User: Which surface of this bacterial PIN domain-containing protein is the minibinder's site?

Target: MTDYVLDASAVLAVIQEEPGAERIEAHLDTGCISAVNLAEVVGKLQDRGLGDNEIDELIALLDLDTRILDKDGAVFMGKLRQSTKVAGLSLGDRACLALAHSLGATAITMDRAWKDLEIGVAIEVAR

Starting binder: MAERSPERDRLYERAAELYRDARENPEELEPIRSIMRFLVRRVAKRDGESVDEVERRFEKLVAA

A model of the two together, with the target as the first chain:
């Protein structure tokens, strides 16, 4: 049973050693990430100038438990738009929440905008 | 080394490749330095080794 789902901001904060991320570092080993959010992490690494080979090696070294987005998850993710739109959550943010919902897990983020959401998913803001 | 898993050795080999790339292109890979520090500390903590021991192992792998 997986208890935690990390979004892209949480993973990036841990690997970049941002202040406060030490509280959630252990979740890299025991938690999981949506494949959609892994794609966001890769894109952010590209933004920092890493080449394809360096990104491949880093992702392999992190060895994140990565979960696919299936049809039921995609539908739920789409339904979250109305309840999360005002808080400014992205499509990727909703993918994280959908995975957490499907697993009965807590979603972990560094984004305070998630703090006040009442959407039936347990949320931990590590910031 | 007799009881070390092949996956663990491959992990060190991959980390050494990132380390080599950062050495050869220091300005281009400056953003990766915090990530490399994170990886070194993570391996040291997991294995009960000092940071110095892990760094020496990475350097040995790069030299090979």

Model: The site spans the target's Val14 to Glu17, Glu25 to Asp29, Arg48 to Leu50 and Glu54 to Asp63, mostly helical stretches mixing hydrophobic and acidic side chains. All structures and binding effects here are computed, and only experiments could confirm them.

User: What does Y12L/S34A/I35M do to the starting binder?

Model: It comes out far ahead in the prediction and becomes the reference, the design to beat. The start has no reliable placement on the target. Now Ala34 rests against target Gln16 and Glu17, while Met35 forms a backbone hydrogen bond with target Ile15 and contacts Ile15, Arg48 and Leu50. Leu12 has no lasting contact. Flexible methionine may suit this partly hydrophobic patch, but the swaps share the credit.

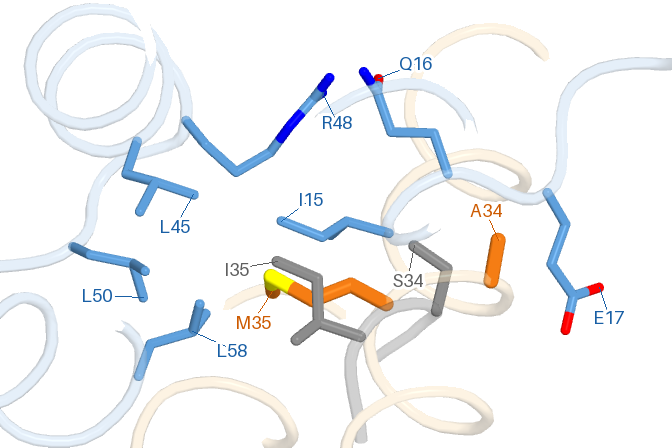
I35M and S34A near target Ile15, Gln16, Glu17, Arg48 and Leu50, with old side chains gray, new ones orange and target residues blue. Dashes in these pictures mark polar contacts in a single prediction; the discussion ignores those that don't recur across predictions.

User: What about A15V/P31E?

Model: Predicted affinity increases, making this mutant the reference. Pro31 only grazes target Gln16 and Arg48, whereas Glu31 forms a salt bridge with Arg48. Val15 brushes target Leu50, which Ala15 does not, and binder Arg10 pairs with target Glu54. The added charge pairing plausibly helps.

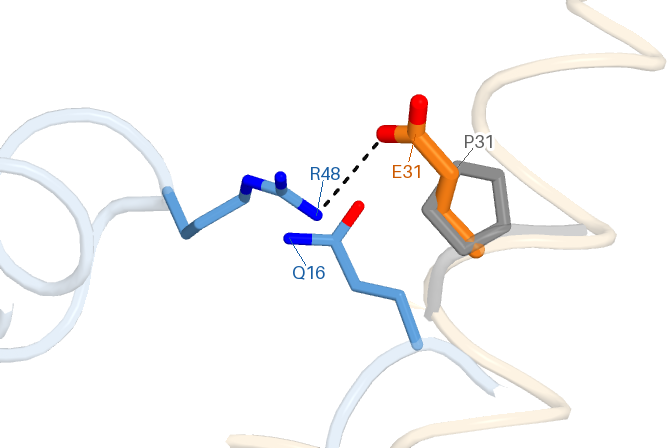
P31E with target Gln16 and Arg48.

User: And V40S?

Model: It is predicted to be advantageous and is carried forward. Neither side chain holds a contact with the target, and binder Arg10 loses its bridge to Glu54, so the contacts leave the gain unexplained.

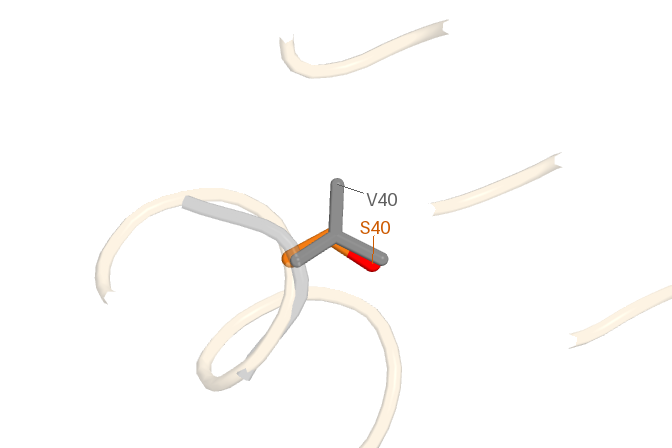
V40S, with no target residue close enough to draw.

User: How does E7A/E13R/I32V fare?

Model: It is predicted to be tolerated, without gain, so the reference stays. Ala7 lies against target Glu57 as Glu7 does, and positions 13 and 32 remain off the interface. Binder Glu31 loses its bridge to Arg48, suggesting that pairing is dispensable.

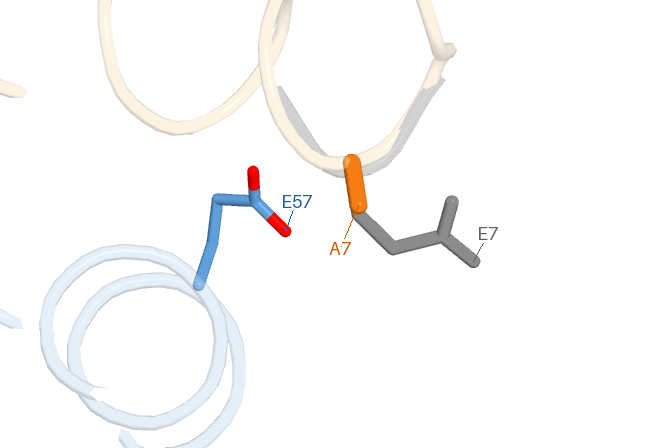
E7A with target Glu57.

User: And E7A alone?

Model: Predicted affinity is about unchanged, and the swap is not kept. Alanine removes a negative charge beside target Glu57 but only skims it. Binder Arg8 gains contact with target Leu61, while Glu31 again loses its bridge.

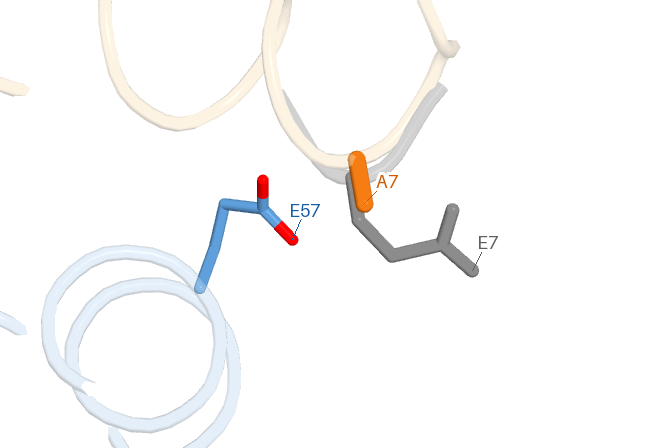
E7A alone, beside target Glu57.

User: What does D9M/V43I/R46K do?

Model: It is predicted to stabilize the complex and becomes the reference. Like Arg46, Lys46 touches target Leu61, but it also bridges to Asp29 and Asp63. Ile43 keeps valine's contact with Leu61, position 9 stays clear of the target, and binder Arg8 leaves Glu57. Lysine may sit better between the aspartates, though its effect is not isolated.

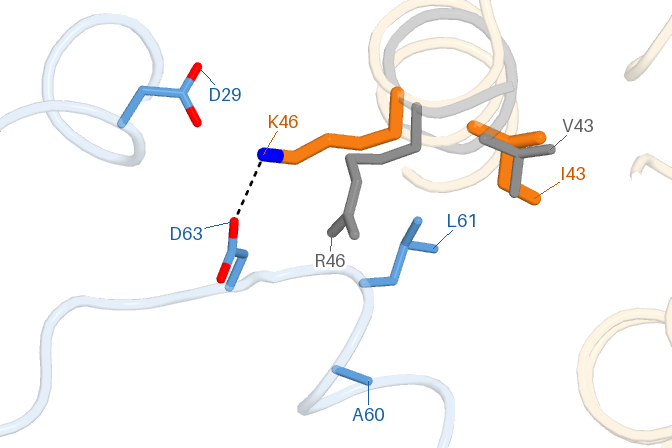
R46K and V43I with target Asp29, Leu61 and Asp63.

User: How about R4Y/E7A/R10G?

Model: This mutant comes out ahead in the prediction and takes over as the reference. Position 4 makes no stable contact, position 7 still meets target Glu57, and Gly10, like Arg10, just grazes Glu54. Binder Lys46 loses Asp29 and Leu61. E7A alone makes little difference earlier, hinting that the other swaps matter, but the contacts do not show how.

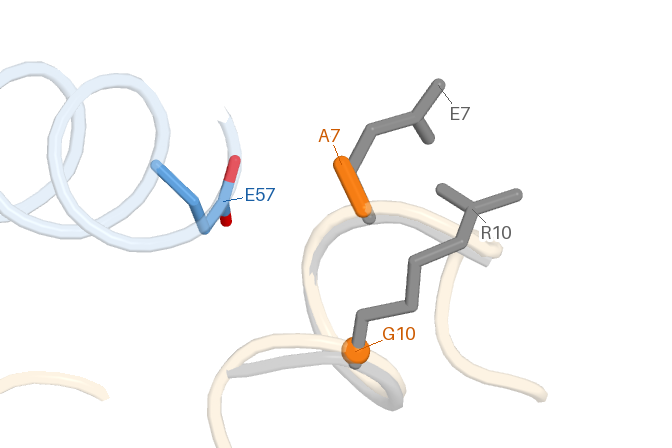
E7A and R10G with target Glu57.

User: And E55L?

Model: The prediction is level, so nothing is adopted. Position 55, in the binder's third helix, engages the target with neither side chain. Binder Arg42 loses contact with Leu61 at no evident cost.

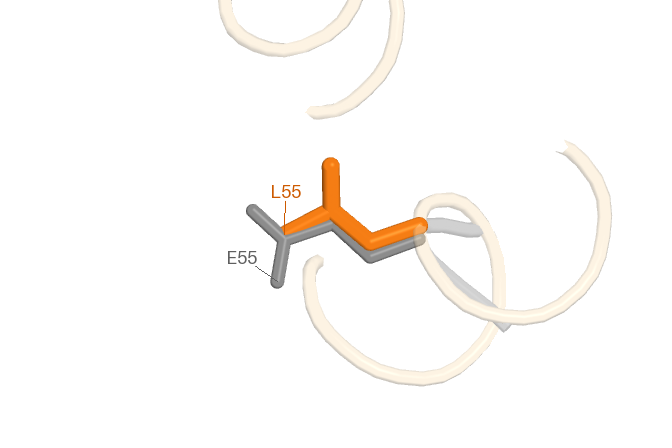
E55L, with no target residue in drawing range.

User: What about E13R/R23E/I32V?

Model: It is predicted to be tolerated, and the reference stands. All three positions lie off the interface, which may be why two charge reversals matter so little. Binder Lys46 gains packing against target Asp63.

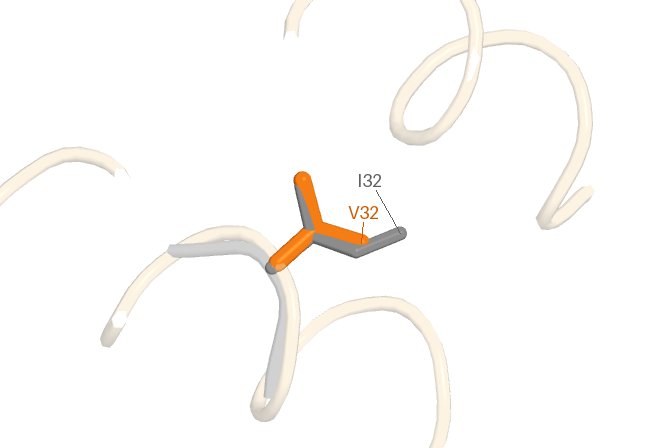
I32V, with no target residue nearby.

User: And E3N/E55L/R56E?

Model: Predicted affinity hardly moves, so these are dropped. None of the positions engages the target before or after. Binder Lys46 picks up target Leu61, while Arg42 stops packing against Leu28 and Leu61.

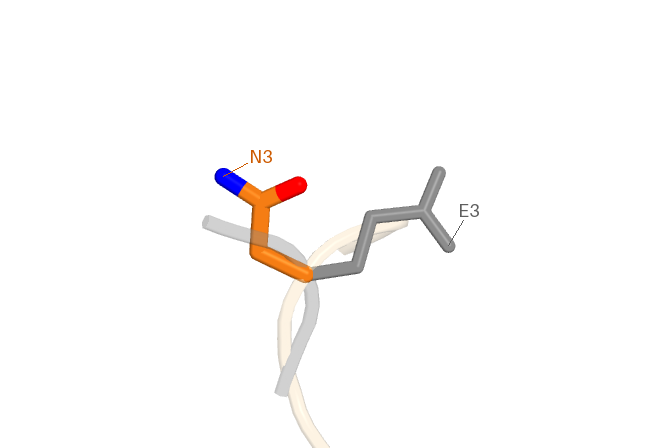
E3N, with no target residue near enough to show.

User: What does D52A do?

Model: It is neutral in the prediction and is left out. The charge it removes from the third helix has no target partner, and alanine finds none either.

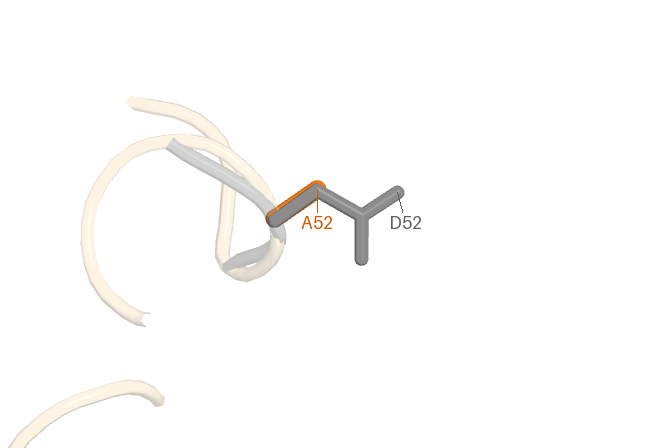
D52A, with no neighboring target residue to draw.

User: How does P26S/R56E fare?

Model: It ties with the reference in the prediction and is not kept. Both positions remain out of contact. Binder Lys46 regains its bridge to target Asp29 without apparent benefit.

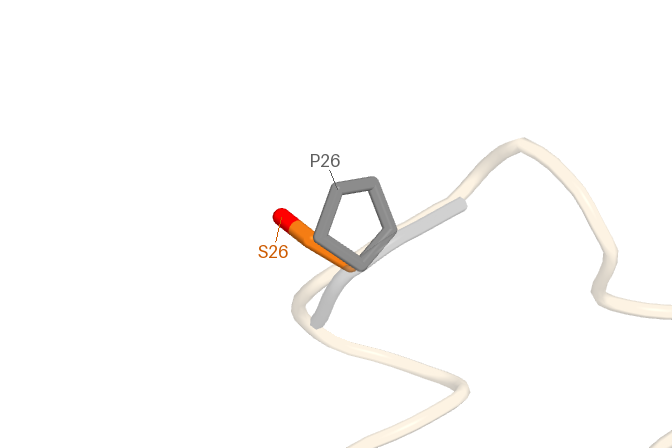
P26S, with no target residue within range.

User: And R14Y/L39Y?

Model: It is predicted to be severely damaging and is discarded. Arg14 hydrogen-bonds to the backbone of target Gly49 and lies against Glu54; Tyr14 trades both for contact with Leu50. Tyr39, like leucine, meets target Leu58. A few contacts appear elsewhere, but binder Leu11 loses Glu54 and Glu57, and Arg8 loses Leu61. The rings may displace the first helix, though either swap could be responsible.

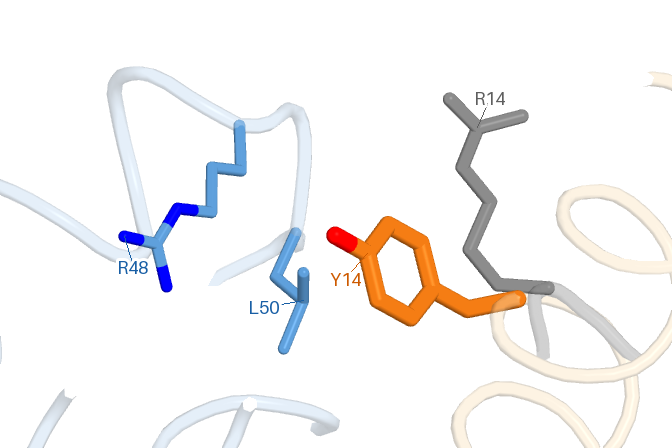
R14Y with target Arg48 and Leu50, the old binder laid onto the new pose.

User: What about E24G/P26S/R57S?

Model: Predicted affinity stays about the same, as does the choice of reference. Old and new side chains all miss the target, although binder Lys46 again pairs with Asp29.

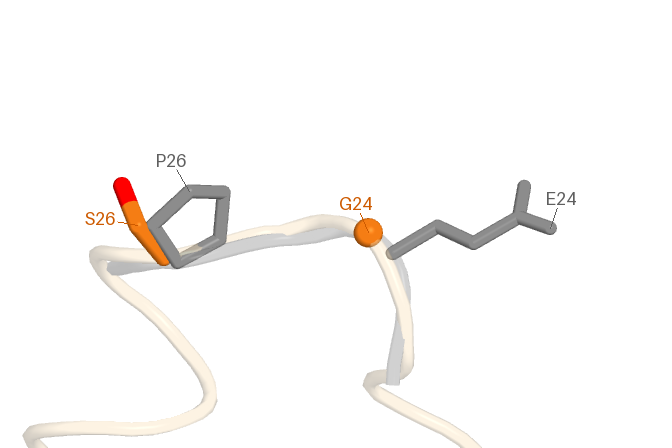
E24G and P26S, with no target residue close by.

User: How does R8I/K45Y/K46R do?

Model: It is predicted to destabilize the complex and is rejected. Ile8 touches target Glu57 and Leu61 but cannot form arginine's salt bridge to Glu57. Tyr45 merely brushes target Asp29, which Lys45 pairs with. Arg46 rests on Leu61 in place of lysine's bridge to Asp63. Binder Phe38 also loses Leu28, and Arg42 loses Leu28 and Leu61. Weaker pairing with this acidic surface is a likely cause.

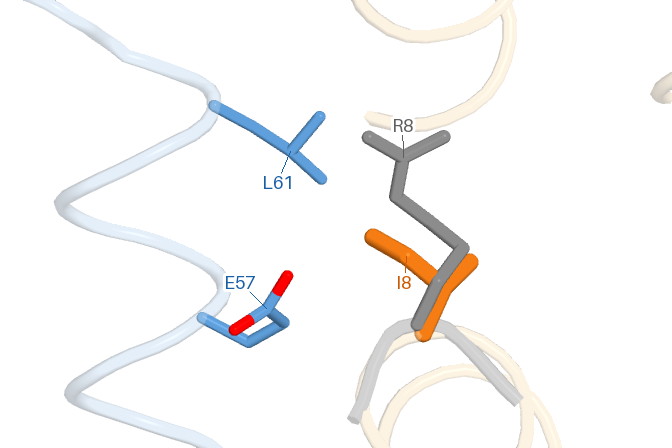
R8I with target Glu57 and Leu61.

User: And E24G/R33D/E59A?

Model: The mutant is predicted to be tolerated but does not replace the reference. These positions have no target partners either way, and a new contact between binder Ile32 and target Arg48 brings no clear gain.

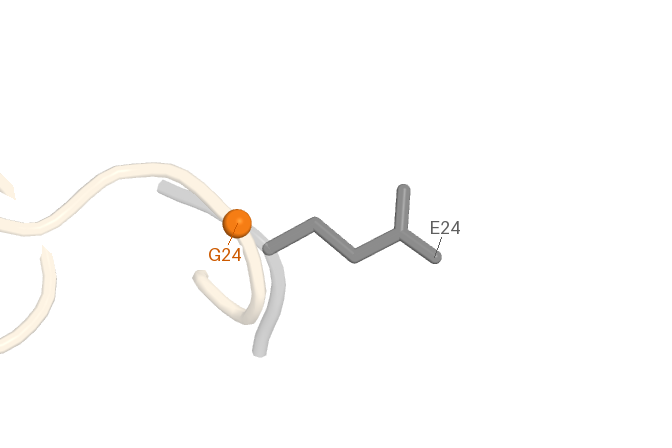
E24G, with no target residue close enough to appear.

User: What about I32V/E49I?

Model: The prediction shows little change, so neither is retained. Shortening residue 32 and making loop residue 49 hydrophobic leave both without lasting target contacts.

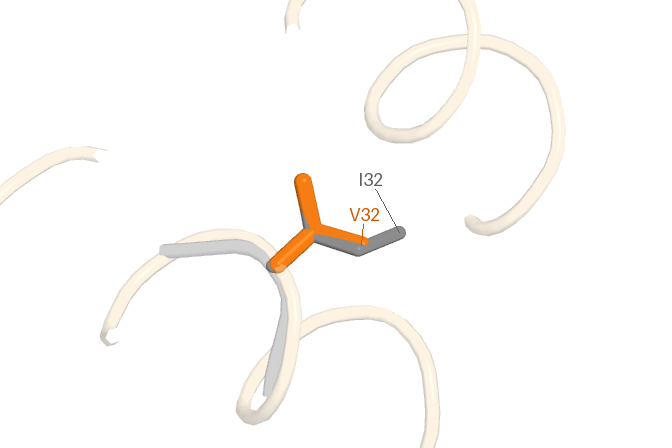
I32V, with no target residue in range.

User: How does L11M/A34H/K45R fare?

Model: It comes out even in the prediction, and the reference holds. Met11 keeps leucine's contacts with target Glu54, Glu57 and Leu58, and Arg45 keeps the bridge to Asp29. His34 still meets Gln16 and Glu17, adding a hydrogen bond to Glu17. Despite small shifts elsewhere, each seems to do its predecessor's job.

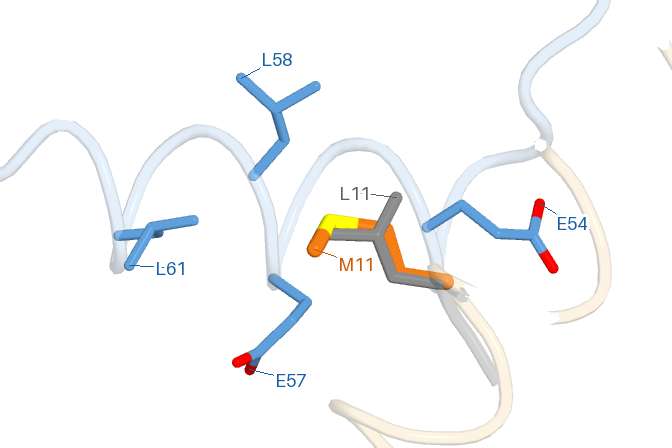
L11M with target Glu54, Glu57, Leu58 and Leu61.

User: And R14A/L18Y/A34S?

Model: Predicted affinity decreases, and the mutant is set aside. Ala14 still touches target Glu54 but loses arginine's hydrogen bond to Gly49. Where Leu18 rests on Gly49, Tyr18 hydrogen-bonds to its backbone and contacts Leu50. Ser34 keeps alanine's contacts and adds a hydrogen bond to Glu17, while binder Leu39 loses Leu58. Both mutants lacking Arg14 fall behind, suggesting that it matters, though neither isolates it.

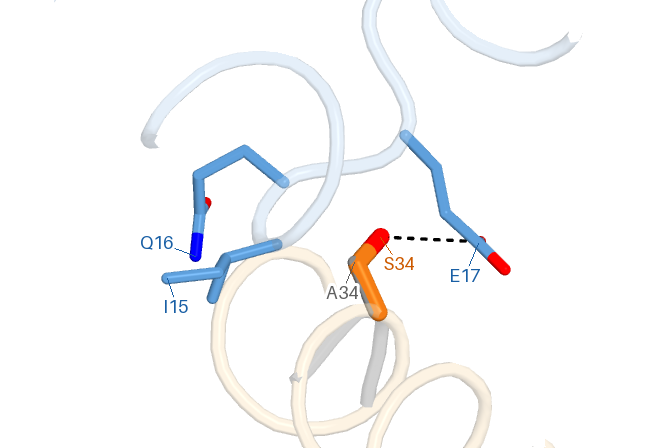
A34S with target Ile15, Gln16 and Glu17.

User: Which design is best overall, and what does this target want?

Model: The best is the reference reached with R4Y/E7A/R10G, far ahead of the start in the prediction and with a confidently modelled interface.

Final binder: MAEYSPARMGLLERVAELYRDARENPEELEEIRAMMRFLSRRIAKKDGESVDEVERRFEKLVAA

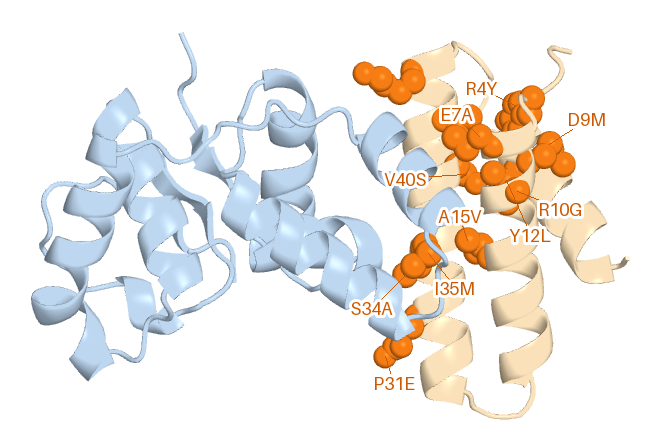
The whole final complex, with the target pale blue, the binder pale orange and side chains that differ from the start as orange spheres.

The predictions favor a hydrophobic center, presented by the binder's first two helices. Phe38 covers target Val14, Ile15, Leu28 and Leu62; Met35 meets Ile15, Leu39 and Leu11 meet Leu58, and Ile43 meets Leu61. Methionine also appears acceptable at 11, and alanine or histidine at 34.

Around that center, they favor positive side chains facing the target's acids: Arg8 with Glu57, Arg37 with Glu17, Arg41 with Glu17 and Glu25, Arg42 and Lys45 with Asp29, and Lys46 with Asp63. Arg14 and Arg42 also hydrogen-bond to the target's backbone. Positions 37, 38, 41 and 42 are never varied, so their roles rest on modelled contacts alone.

The predictions argue against replacing Arg14, especially with tyrosines at both 14 and 39, and against giving up the salt bridges at 8, 45 and 46 together. They show little benefit from changing the third helix, and no assured gain from an extra hydrogen bond or salt bridge.